# Mutating an antibody Fv against nuclear transport factor 2

The target was nuclear transport factor 2 from Leptospira vanthielii: MKIPKIAETLIQASNERDVEMYLSCFTQNAIYADIGEKETVVGKKAIEKNFREMKYEVHTEPTHIEETSDKITMKVKATGNFKGSPLHFEYQIKLQSGLIQDLKIDLI

The starting design was this antibody Fv: VH: QVQLVQSGAEVRKPGASVKVSCKASGDTSGDLLASWVRQAPGQGLEWMGSINLIFDYTAYAQKFQGRVTITADESTSTAYMELSSLRSEDTAIYYCARDSPDISSLVSWGKGTLVTVSS VL: DIQMTQSPSTLSASIGDRVTITCRASEGILDLLAWYQQKPGKAPKLLIYKASNLQSGAPSRFSGSGSGTDFTLTISSLQPDDFATYYCQQQALPPLTFGGGTKLEIK

Predicted complex (target, then binder):
């Protein structure tokens, strides 16, 4: 499966818990929304805080991807120490100038 | 689809507490969130709080913080809302509602429980 | 808290009219907005989820649009069954606030 570079970097940074690499994927004013948690944050500072405060050990792997010029829809399998593992999510990514402007994570 | 059955109407005096139950039946495998929404006579919908059934946390509207407790019993598929220190303005219909993963909205609603607070 | 400003509060219209109801969020919420219909004495029913997706069983004359902060619910040709109160709700961040409602009345 061929994965866009920005999506690959996002997943790698998340799995490695690499804060600097993770934040490099986003625009300065990006919106991150976790629909299942009902948590929406705006801007890199808030995204950093949210990322650092992750309370679960999670490994995420892509299972399906669809790409247009400015949008990526990516299905992932998340395995970890949370209730109901593994869970499946859909990432809806809107790009601006090659960086993530909007990330919406929906449980499927 | 999920069917939500709420406990019956309640009458209380000011200062008392009330606990309303909401039992889910049917296909509950996709439910993420149990929410409580109230509606005073002639008024709009007011979100009170939610319990997240996946991650076991609760969130409350600030207006009700300290007076409302939302709990759930997964073994019986039942959610509860308890409101304490009741006032006459707490007279309302109290709805429970459930989310599903692909909708991420209150897709299933109970019929409501009338709570009347009168001296 | 994210405030939801819904307008108009009351709308009078005739059968066959095109009706538009708006909802504005005080902060960006992407497309995380729901629309509900409520008839007197009944629980609300979901019409639109994620701003533009029609719920199963809802009439096709209902449509939703918008993203970010500005959202609309449109009824393309008003029917007798559509006289009700309509609410928006943001699904982005607790408190999961509702708009104040729009009562749609027969003219």
């Amino acid at each position: 499966m061929k994965i866009p570079k920005i999506a690959e970097t996002l997943i790698q940074a998340s799995n490695e818990r690499d804060v600097e690499m993770y934040l490099s994927c986003f625009t300065q004013n990006a919106i991150y929304a976790d629909i299942g948690e009902k948590e929406t944050v705006v801007g890199k500072k808030a995204i950093e805080k949210n990322f650092r405060e992750m309370k679960y050990e999670v490994h995420t792997e892509p299972t399906h991807i669809e790409e247009t010029s400015d949008k990526i829809t990516m299905k992932v399998k998340a395995t970890g120490n949370f209730k109901g593992s593994p869970l499946h999510f859909e990432y809806q990514i809107k790009l601006q100038s090659g960086l993530i402007q909007d990330l919406k994570i929906d449980l499927i | 689809q999920v069917q939500l059955v709420q406990s019956g109407a309640e009458v209380r005096k000011p200062g008392a507490s009330v606990k309303v139950s909401c039992k889910a039946s049917g296909d509950t495998s996709g439910d993420l969130l149990a929410s409580w929404v109230r509606q005073a006579p002639g008024q709009g919908l007011e979100w009170m709080g939610s319990i997240n059934l996946i991650f076991d946390y609760t969130a409350y509207a600030q207006k009700f913080q300290g007076r409302v407790t939302i709990t759930a019993d997964e073994s019986t598929s039942t959610a509860y809302m308890e409101l304490s220190s009741l006032r006459s303005e707490d007279t309302a219909i109290y709805y429970c509602a459930r989310d599903s993963p692909d909708i991420s909205s209150l897709v299933s609603w109970g019929k409501g429980t009338l709570v009347t607070v009168s001296s | 808290d994210i405030q939801m400003t819904q307008s108009p509060s009351t709308l009078s219209a005739s059968i066959g009219d095109r009706v538009t109801i708006t909802c504005r969020a005080s902060e960006g919420i992407l497309d995380l907005l729901a629309w509900y219909q409520q008839k007197p004495g009944k629980a609300p029913k979901l019409l639109i989820y994620k701003a533009s997706n029609l719920q199963s069983g809802a009439p096709s004359r209902f449509s939703g649009s918008g993203s970010g902060t500005d959202f609309t619910l449109t009824i393309s040709s008003l029917q007798p069954d559509d006289f009700a109160t309509y609410y928006c709700q943001q699904q982005a961040l607790p408190p999961l606030t509702f708009g104040g409602g729009t009562k749609l009345e027969i003219k």

The site spanned several target strands and neighbouring loops. Target K38 made a salt bridge with heavy-chain D99 and a hydrogen bond with light-chain Q91. Heavy-chain residues also met target G36, E37, K83, D106 and L107, while light-chain residues reached target T40 and the charged stretch of D102, K104 and D106.

All structures and changes in binding were computed, and none was measured in the laboratory. Residues were numbered sequentially along each chain, and each design was built on and compared with the baseline, meaning the best design so far.

Design 1. Heavy-chain S104F lowered predicted affinity. This CDR-H3 serine had formed a hydrogen bond with target D106. Phenylalanine has no hydroxyl to offer a carboxylate and needs much more room, so either property could have been responsible. The variant could not be placed reliably on the target, leaving its new contacts unknown.

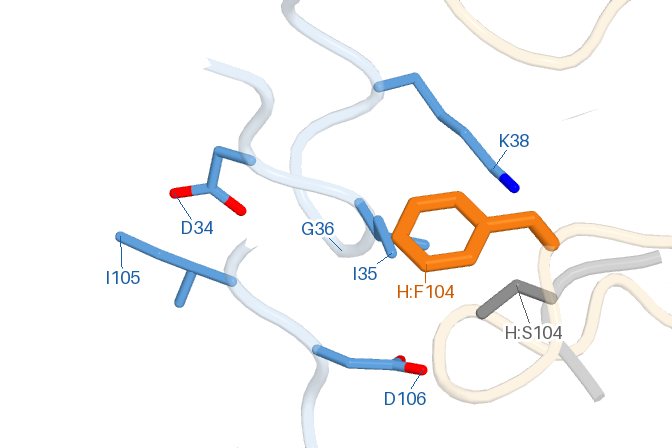
Heavy-chain S104F is overlaid on the baseline pose near target K38 and D106, with the old side chain gray, the new one orange and target residues blue. Here and below, any dashes link polar atoms that lie close in one sampled model; the text goes by what most predictions agree on, which may be fewer bonds.

Design 2. With light-chain A92Q, predicted affinity was lower. The alanine, in CDR-L3, had used its backbone to hydrogen-bond with target T40. Backbone pairing brings chains close together, so the longer glutamine may have been hard to accommodate, although its pose was too uncertain to show this.

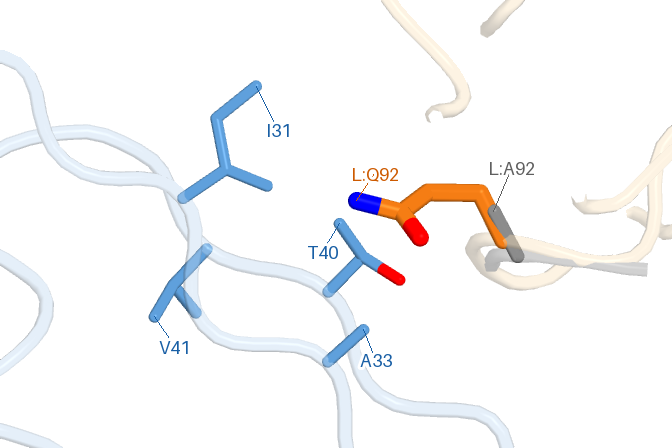
Light-chain A92Q is overlaid on the baseline pose beside target I31, A33, T40 and V41.

Design 3. Heavy-chain S104Y and light-chain L30I together gave lower predicted affinity, so the starting design remained the baseline. Tyrosine retained a hydroxyl, but on a bulky ring and far from where the serine had held it toward target D106. In CDR-L1, isoleucine reshaped a side chain that had rested against target I31, D102 and K104. No dependable pose emerged, and the effects of the mutations could not be separated.

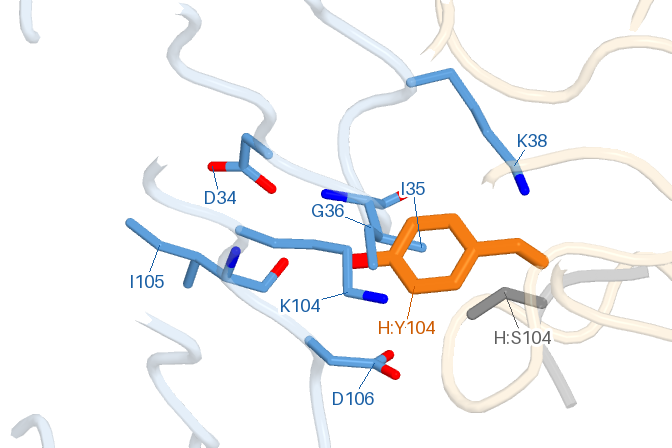
Heavy-chain S104Y is overlaid on the baseline pose near target K38, K104 and D106.

Design 4. Heavy-chain Y57T and P101F made predicted affinity far higher, and both entered the baseline. In CDR-H2, the tyrosine had packed against and hydrogen-bonded with target E37, whereas threonine only grazed target E37 and K55. In CDR-H3, phenylalanine lay against target L107, as proline had. The aromatic ring may have covered that hydrophobic side chain more fully, or removing proline may have relaxed the loop, but neither mutation was tested alone.

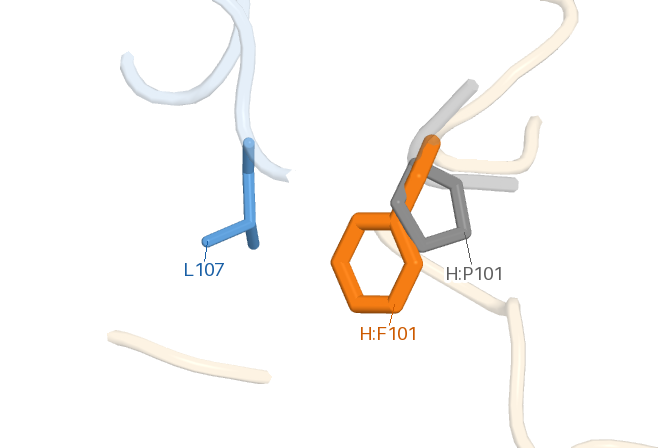
Heavy-chain P101F is shown beside target L107.

Design 5. Heavy-chain N52W led to much lower predicted affinity and was dropped. The CDR-H2 asparagine had hydrogen-bonded to the backbone of target G36. Glycine lets a partner approach its backbone closely, and tryptophan was plausibly too large for such a spot. The variant's placement remained uncertain.

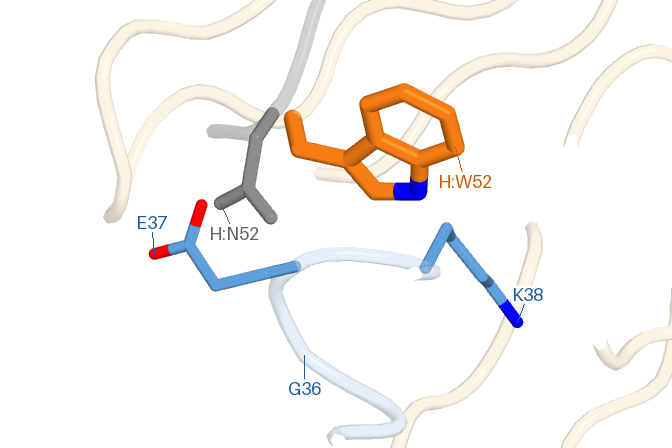
Heavy-chain N52W is shown with target G36, E37 and K38.

Design 6. After light-chain L93S, predicted affinity was higher, and the mutation was kept. The CDR-L3 leucine had only brushed target K38, E39 and T40, and serine made similarly faint contact with K38 and T40. These contacts did not explain the gain, though a small polar residue may have suited this polar surface better than a poorly packed hydrophobic one.

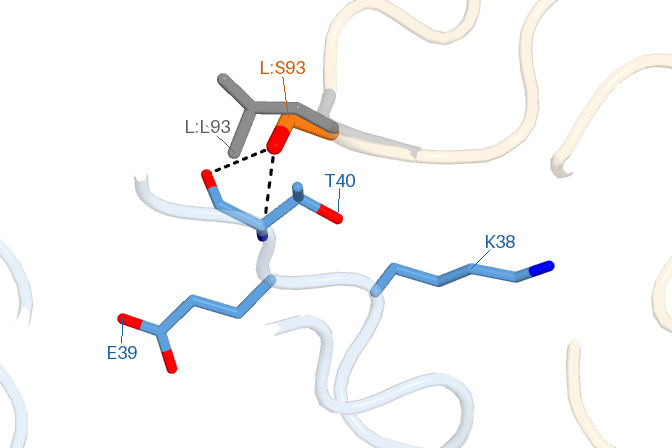
Light-chain L93S is shown alongside target K38, E39 and T40.

Design 7. Heavy-chain N52T sent predicted affinity far lower, leaving the baseline unchanged. The hydrogen bond to the target G36 backbone gave way to a marginal contact, and heavy-chain F55 also lost its packing against G36. Threonine is polar, but it is shorter than asparagine and branches nearer the backbone. Together with the tryptophan result, this suggested that the position depended on asparagine's particular reach and shape.

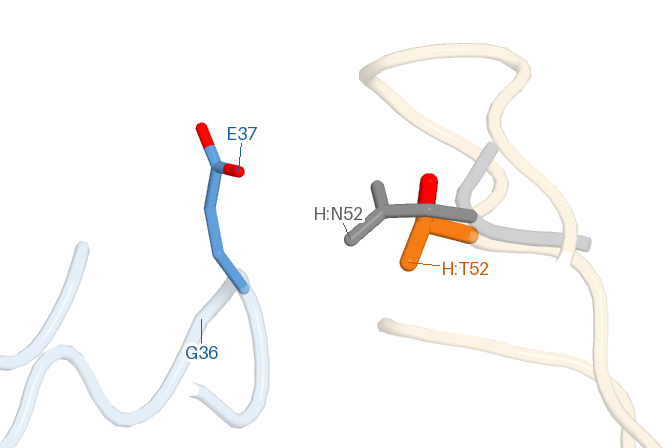
Heavy-chain N52T is shown next to target G36 and E37.

Design 8. Combining heavy-chain F101R with light-chain A92Q lowered predicted affinity sharply, and neither was retained. The phenylalanine had lain against target L107 and I108, hydrophobic partners unlikely to suit a charged arginine. The alanine had made backbone hydrogen bonds with target E39 and T40. No reliable pose was found, and because light-chain A92Q had already been unfavorable alone, the loss could not be assigned to arginine.

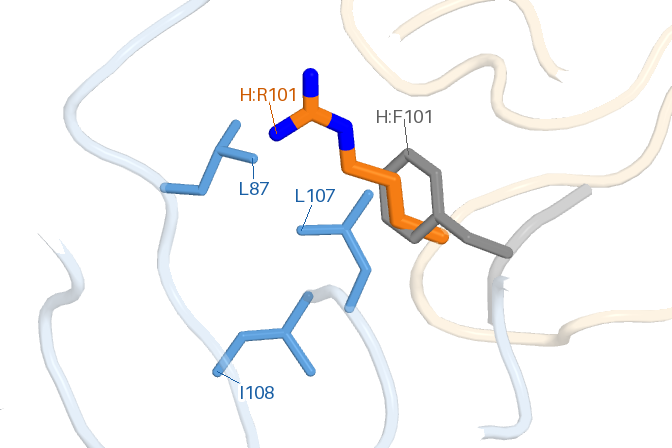
Heavy-chain F101R is shown with target L87, L107 and I108.

Design 9. Light-chain P94T raised predicted affinity and joined the baseline. Proline in this CDR-L3 position had packed against target K38, while threonine formed a backbone-to-backbone hydrogen bond with it. Proline lacks a backbone NH and restricts loop shape, so replacing it plausibly allowed this pairing. Target K38 also gained a hydrogen bond from the heavy-chain S104 backbone and packing from light-chain L96, suggesting a benefit beyond the mutated residue.

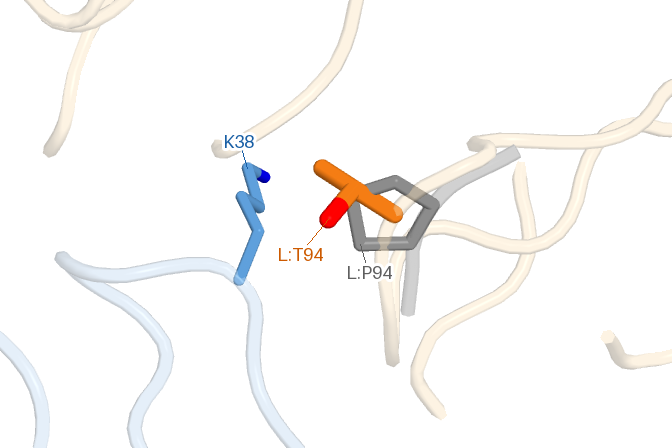
Light-chain P94T is shown beside target K38.

Design 10. With heavy-chain F101Y and light-chain L96G, predicted affinity was far lower, and the pair was discarded. Tyrosine preserved the packing against target L107, but glycine in CDR-L3 made no lasting contact where leucine had met target K38. Heavy-chain F55 also lost its packing on target G36. Removing the leucine may have left a gap and loosened the loop, although a cost from the tyrosine hydroxyl could not be excluded.

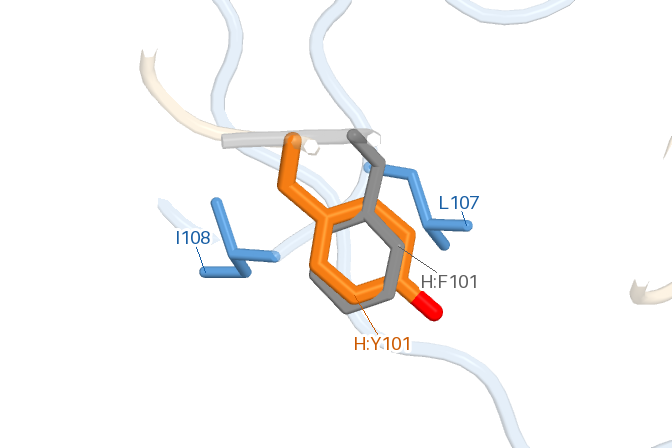
Heavy-chain F101Y is shown near target L107 and I108.

Design 11. Light-chain S93H and L96Y produced much lower predicted affinity, so the baseline stood. By this stage the serine had a hydrogen bond to the target T40 backbone, and the leucine sat against target K38. The larger rings may have crowded CDR-L3 where it ran along the target strand, but the pose was too doubtful to confirm that.

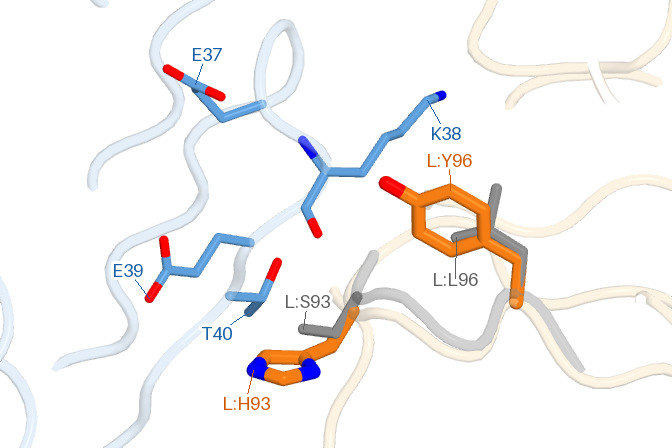
Light-chain S93H and L96Y are overlaid on the baseline pose beside target E37, K38, E39 and T40.

Design 12. Light-chain L96F alone made predicted affinity far lower and was not kept. Leucine's packing against target K38 had no counterpart that could be modelled with confidence. Because phenylalanine is also hydrophobic, the result suggested that size and shape mattered here, with a rigid ring fitting less well than a branched aliphatic chain.

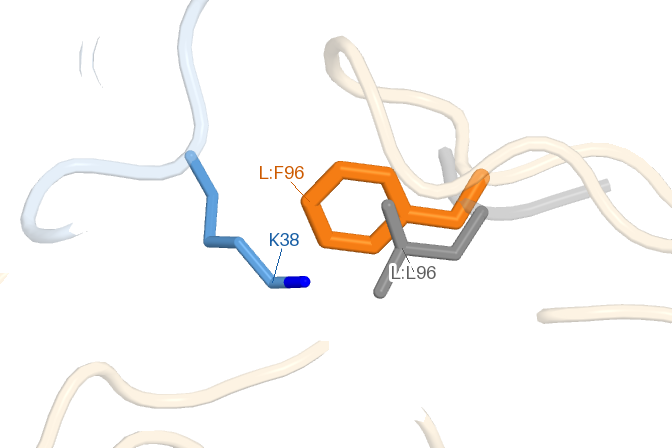
Light-chain L96F is shown next to target K38.

Design 13. Heavy-chain L53E with light-chain L96Q lowered predicted affinity greatly, and both were set aside. In CDR-H2, glutamate only skimmed target K83, as leucine had, and formed no salt bridge. Glutamine still packed against target K38, but the heavy-chain S104 backbone lost its hydrogen bond to that lysine. The new amide may have disturbed the lysine's surroundings, though either mutation could have contributed.

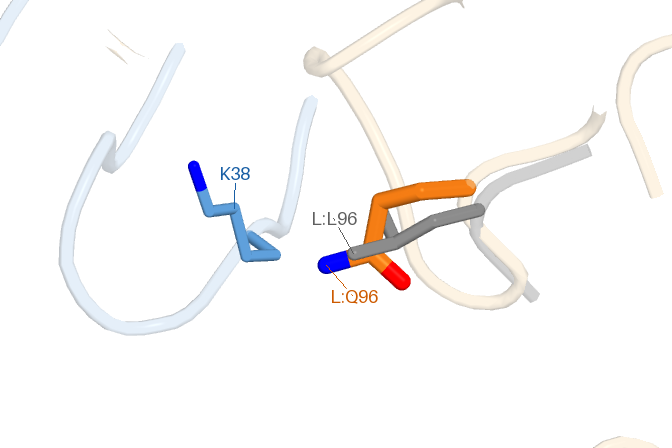
Light-chain L96Q is shown with target K38.

Design 14. Heavy-chain L53F and D102G gave higher predicted affinity and were carried forward. Where leucine had scarcely reached target K83, phenylalanine hydrogen-bonded to it through its own backbone. In CDR-H3, the aspartate had lacked any stable target contact, while glycine lightly touched target D106 and L107. Heavy-chain F55 lost its packing against target L87. The new hydrogen bond or the removal of negative charge near target D106 could have helped, but neither was isolated.

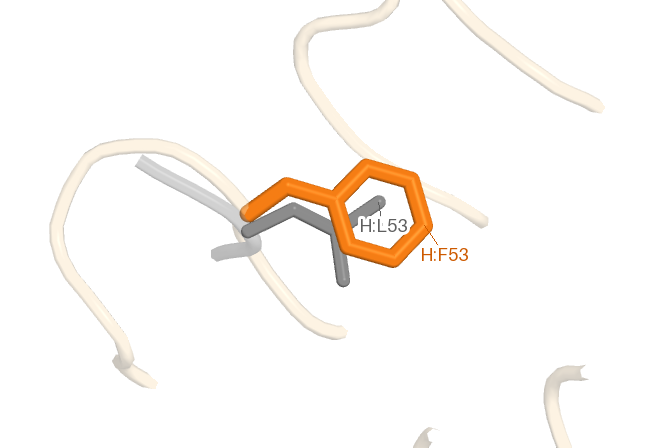
Heavy-chain L53F is shown with no target residue close enough to be drawn.

Design 15. For light-chain L30K, predicted affinity came out far lower, so leucine stayed. The leucine had packed against target I31, D102 and K104. Lysine packed against target I31, A33 and K104 and formed a salt bridge with D102. Elsewhere, heavy-chain I54 gained packing on target L87, but heavy-chain D56 lost its packing on target K83 and heavy-chain S104 lost its backbone hydrogen bond to target K38. The salt bridge may not have repaid the cost of placing a positive charge beside target I31 and K104.

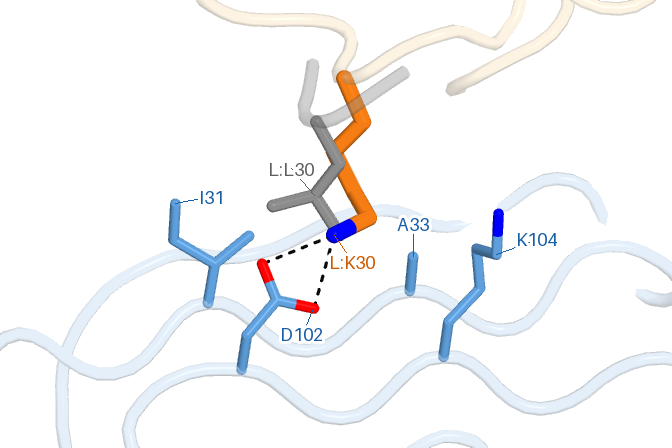
Light-chain L30K is shown among target I31, A33, D102 and K104.

Design 16. Heavy-chain F53L and F55P resulted in much lower predicted affinity and were rejected. The first reversed an earlier mutation at the residue hydrogen-bonded to target K83, and the second removed a ring that had covered target G36 and E37. Proline may also have distorted CDR-H2. Leucine had been tolerated in earlier baselines, making proline the likelier cause, but there was no trustworthy pose to check.

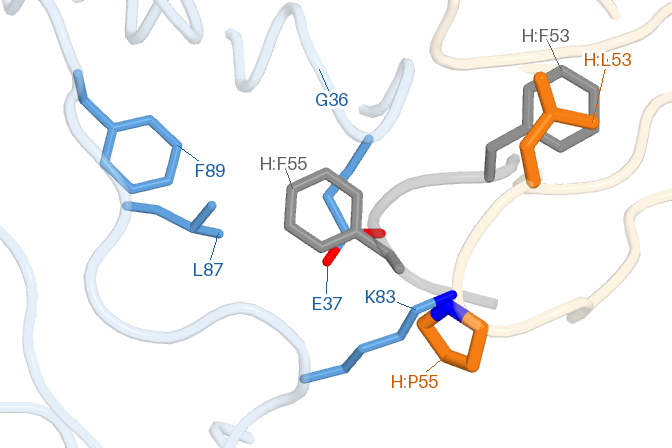
Heavy-chain F53L and F55P are overlaid on the baseline pose near target G36, E37, K83 and L87.

The best design overall was design 14: VH: QVQLVQSGAEVRKPGASVKVSCKASGDTSGDLLASWVRQAPGQGLEWMGSINFIFDTTAYAQKFQGRVTITADESTSTAYMELSSLRSEDTAIYYCARDSFGISSLVSWGKGTLVTVSS VL: DIQMTQSPSTLSASIGDRVTITCRASEGILDLLAWYQQKPGKAPKLLIYKASNLQSGAPSRFSGSGSGTDFTLTISSLQPDDFATYYCQQQASTPLTFGGGTKLEIK

It carried heavy-chain L53F, Y57T, P101F and D102G, together with light-chain L93S and P94T. Its predicted affinity was far higher than that of the starting design, and its interface was modelled with confidence.

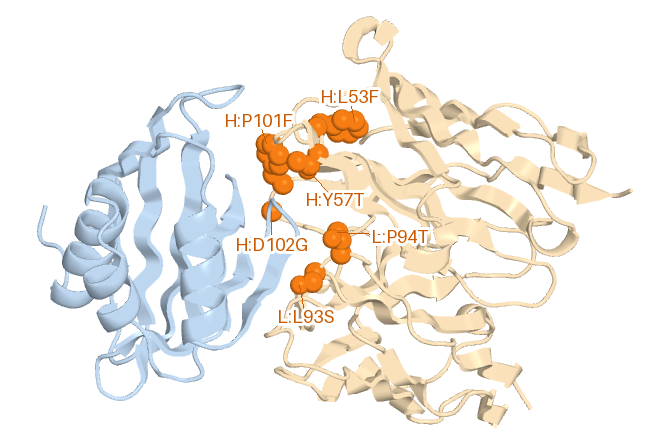
The whole final complex is shown with the target pale blue, the binder pale orange and the side chains that differ from the start as orange spheres.

The predictions favored a binder that surrounded target K38, with an acid at heavy-chain D99, hydrogen bonds from light-chain Q91 and the heavy-chain S104 backbone, and aliphatic packing from heavy-chain L33 and light-chain L96. Along the target strand from K38 to T40, they favored small residues able to hydrogen-bond with its backbone, namely light-chain A92, S93 and T94.

Around this core, the preferred design had heavy-chain N52 bonded to target G36, with the ring of heavy-chain F55 alongside. It set hydrophobic heavy-chain F101 against target L107 and light-chain L30 against target I31. Complementary charges paired heavy-chain D56 and E74 with target K83, light-chain D31 with target K104, and light-chain K50 with target D106. Heavy-chain T57 with F101, and F53 with G102, were supported only as pairs.

Single mutations argued against tryptophan or threonine at heavy-chain 52, phenylalanine at heavy-chain 104 or light-chain 96, glutamine at light-chain 92 and lysine at light-chain 30. Every design that replaced heavy-chain N52 or light-chain L96 had far lower predicted affinity, making these the clearest residues to preserve.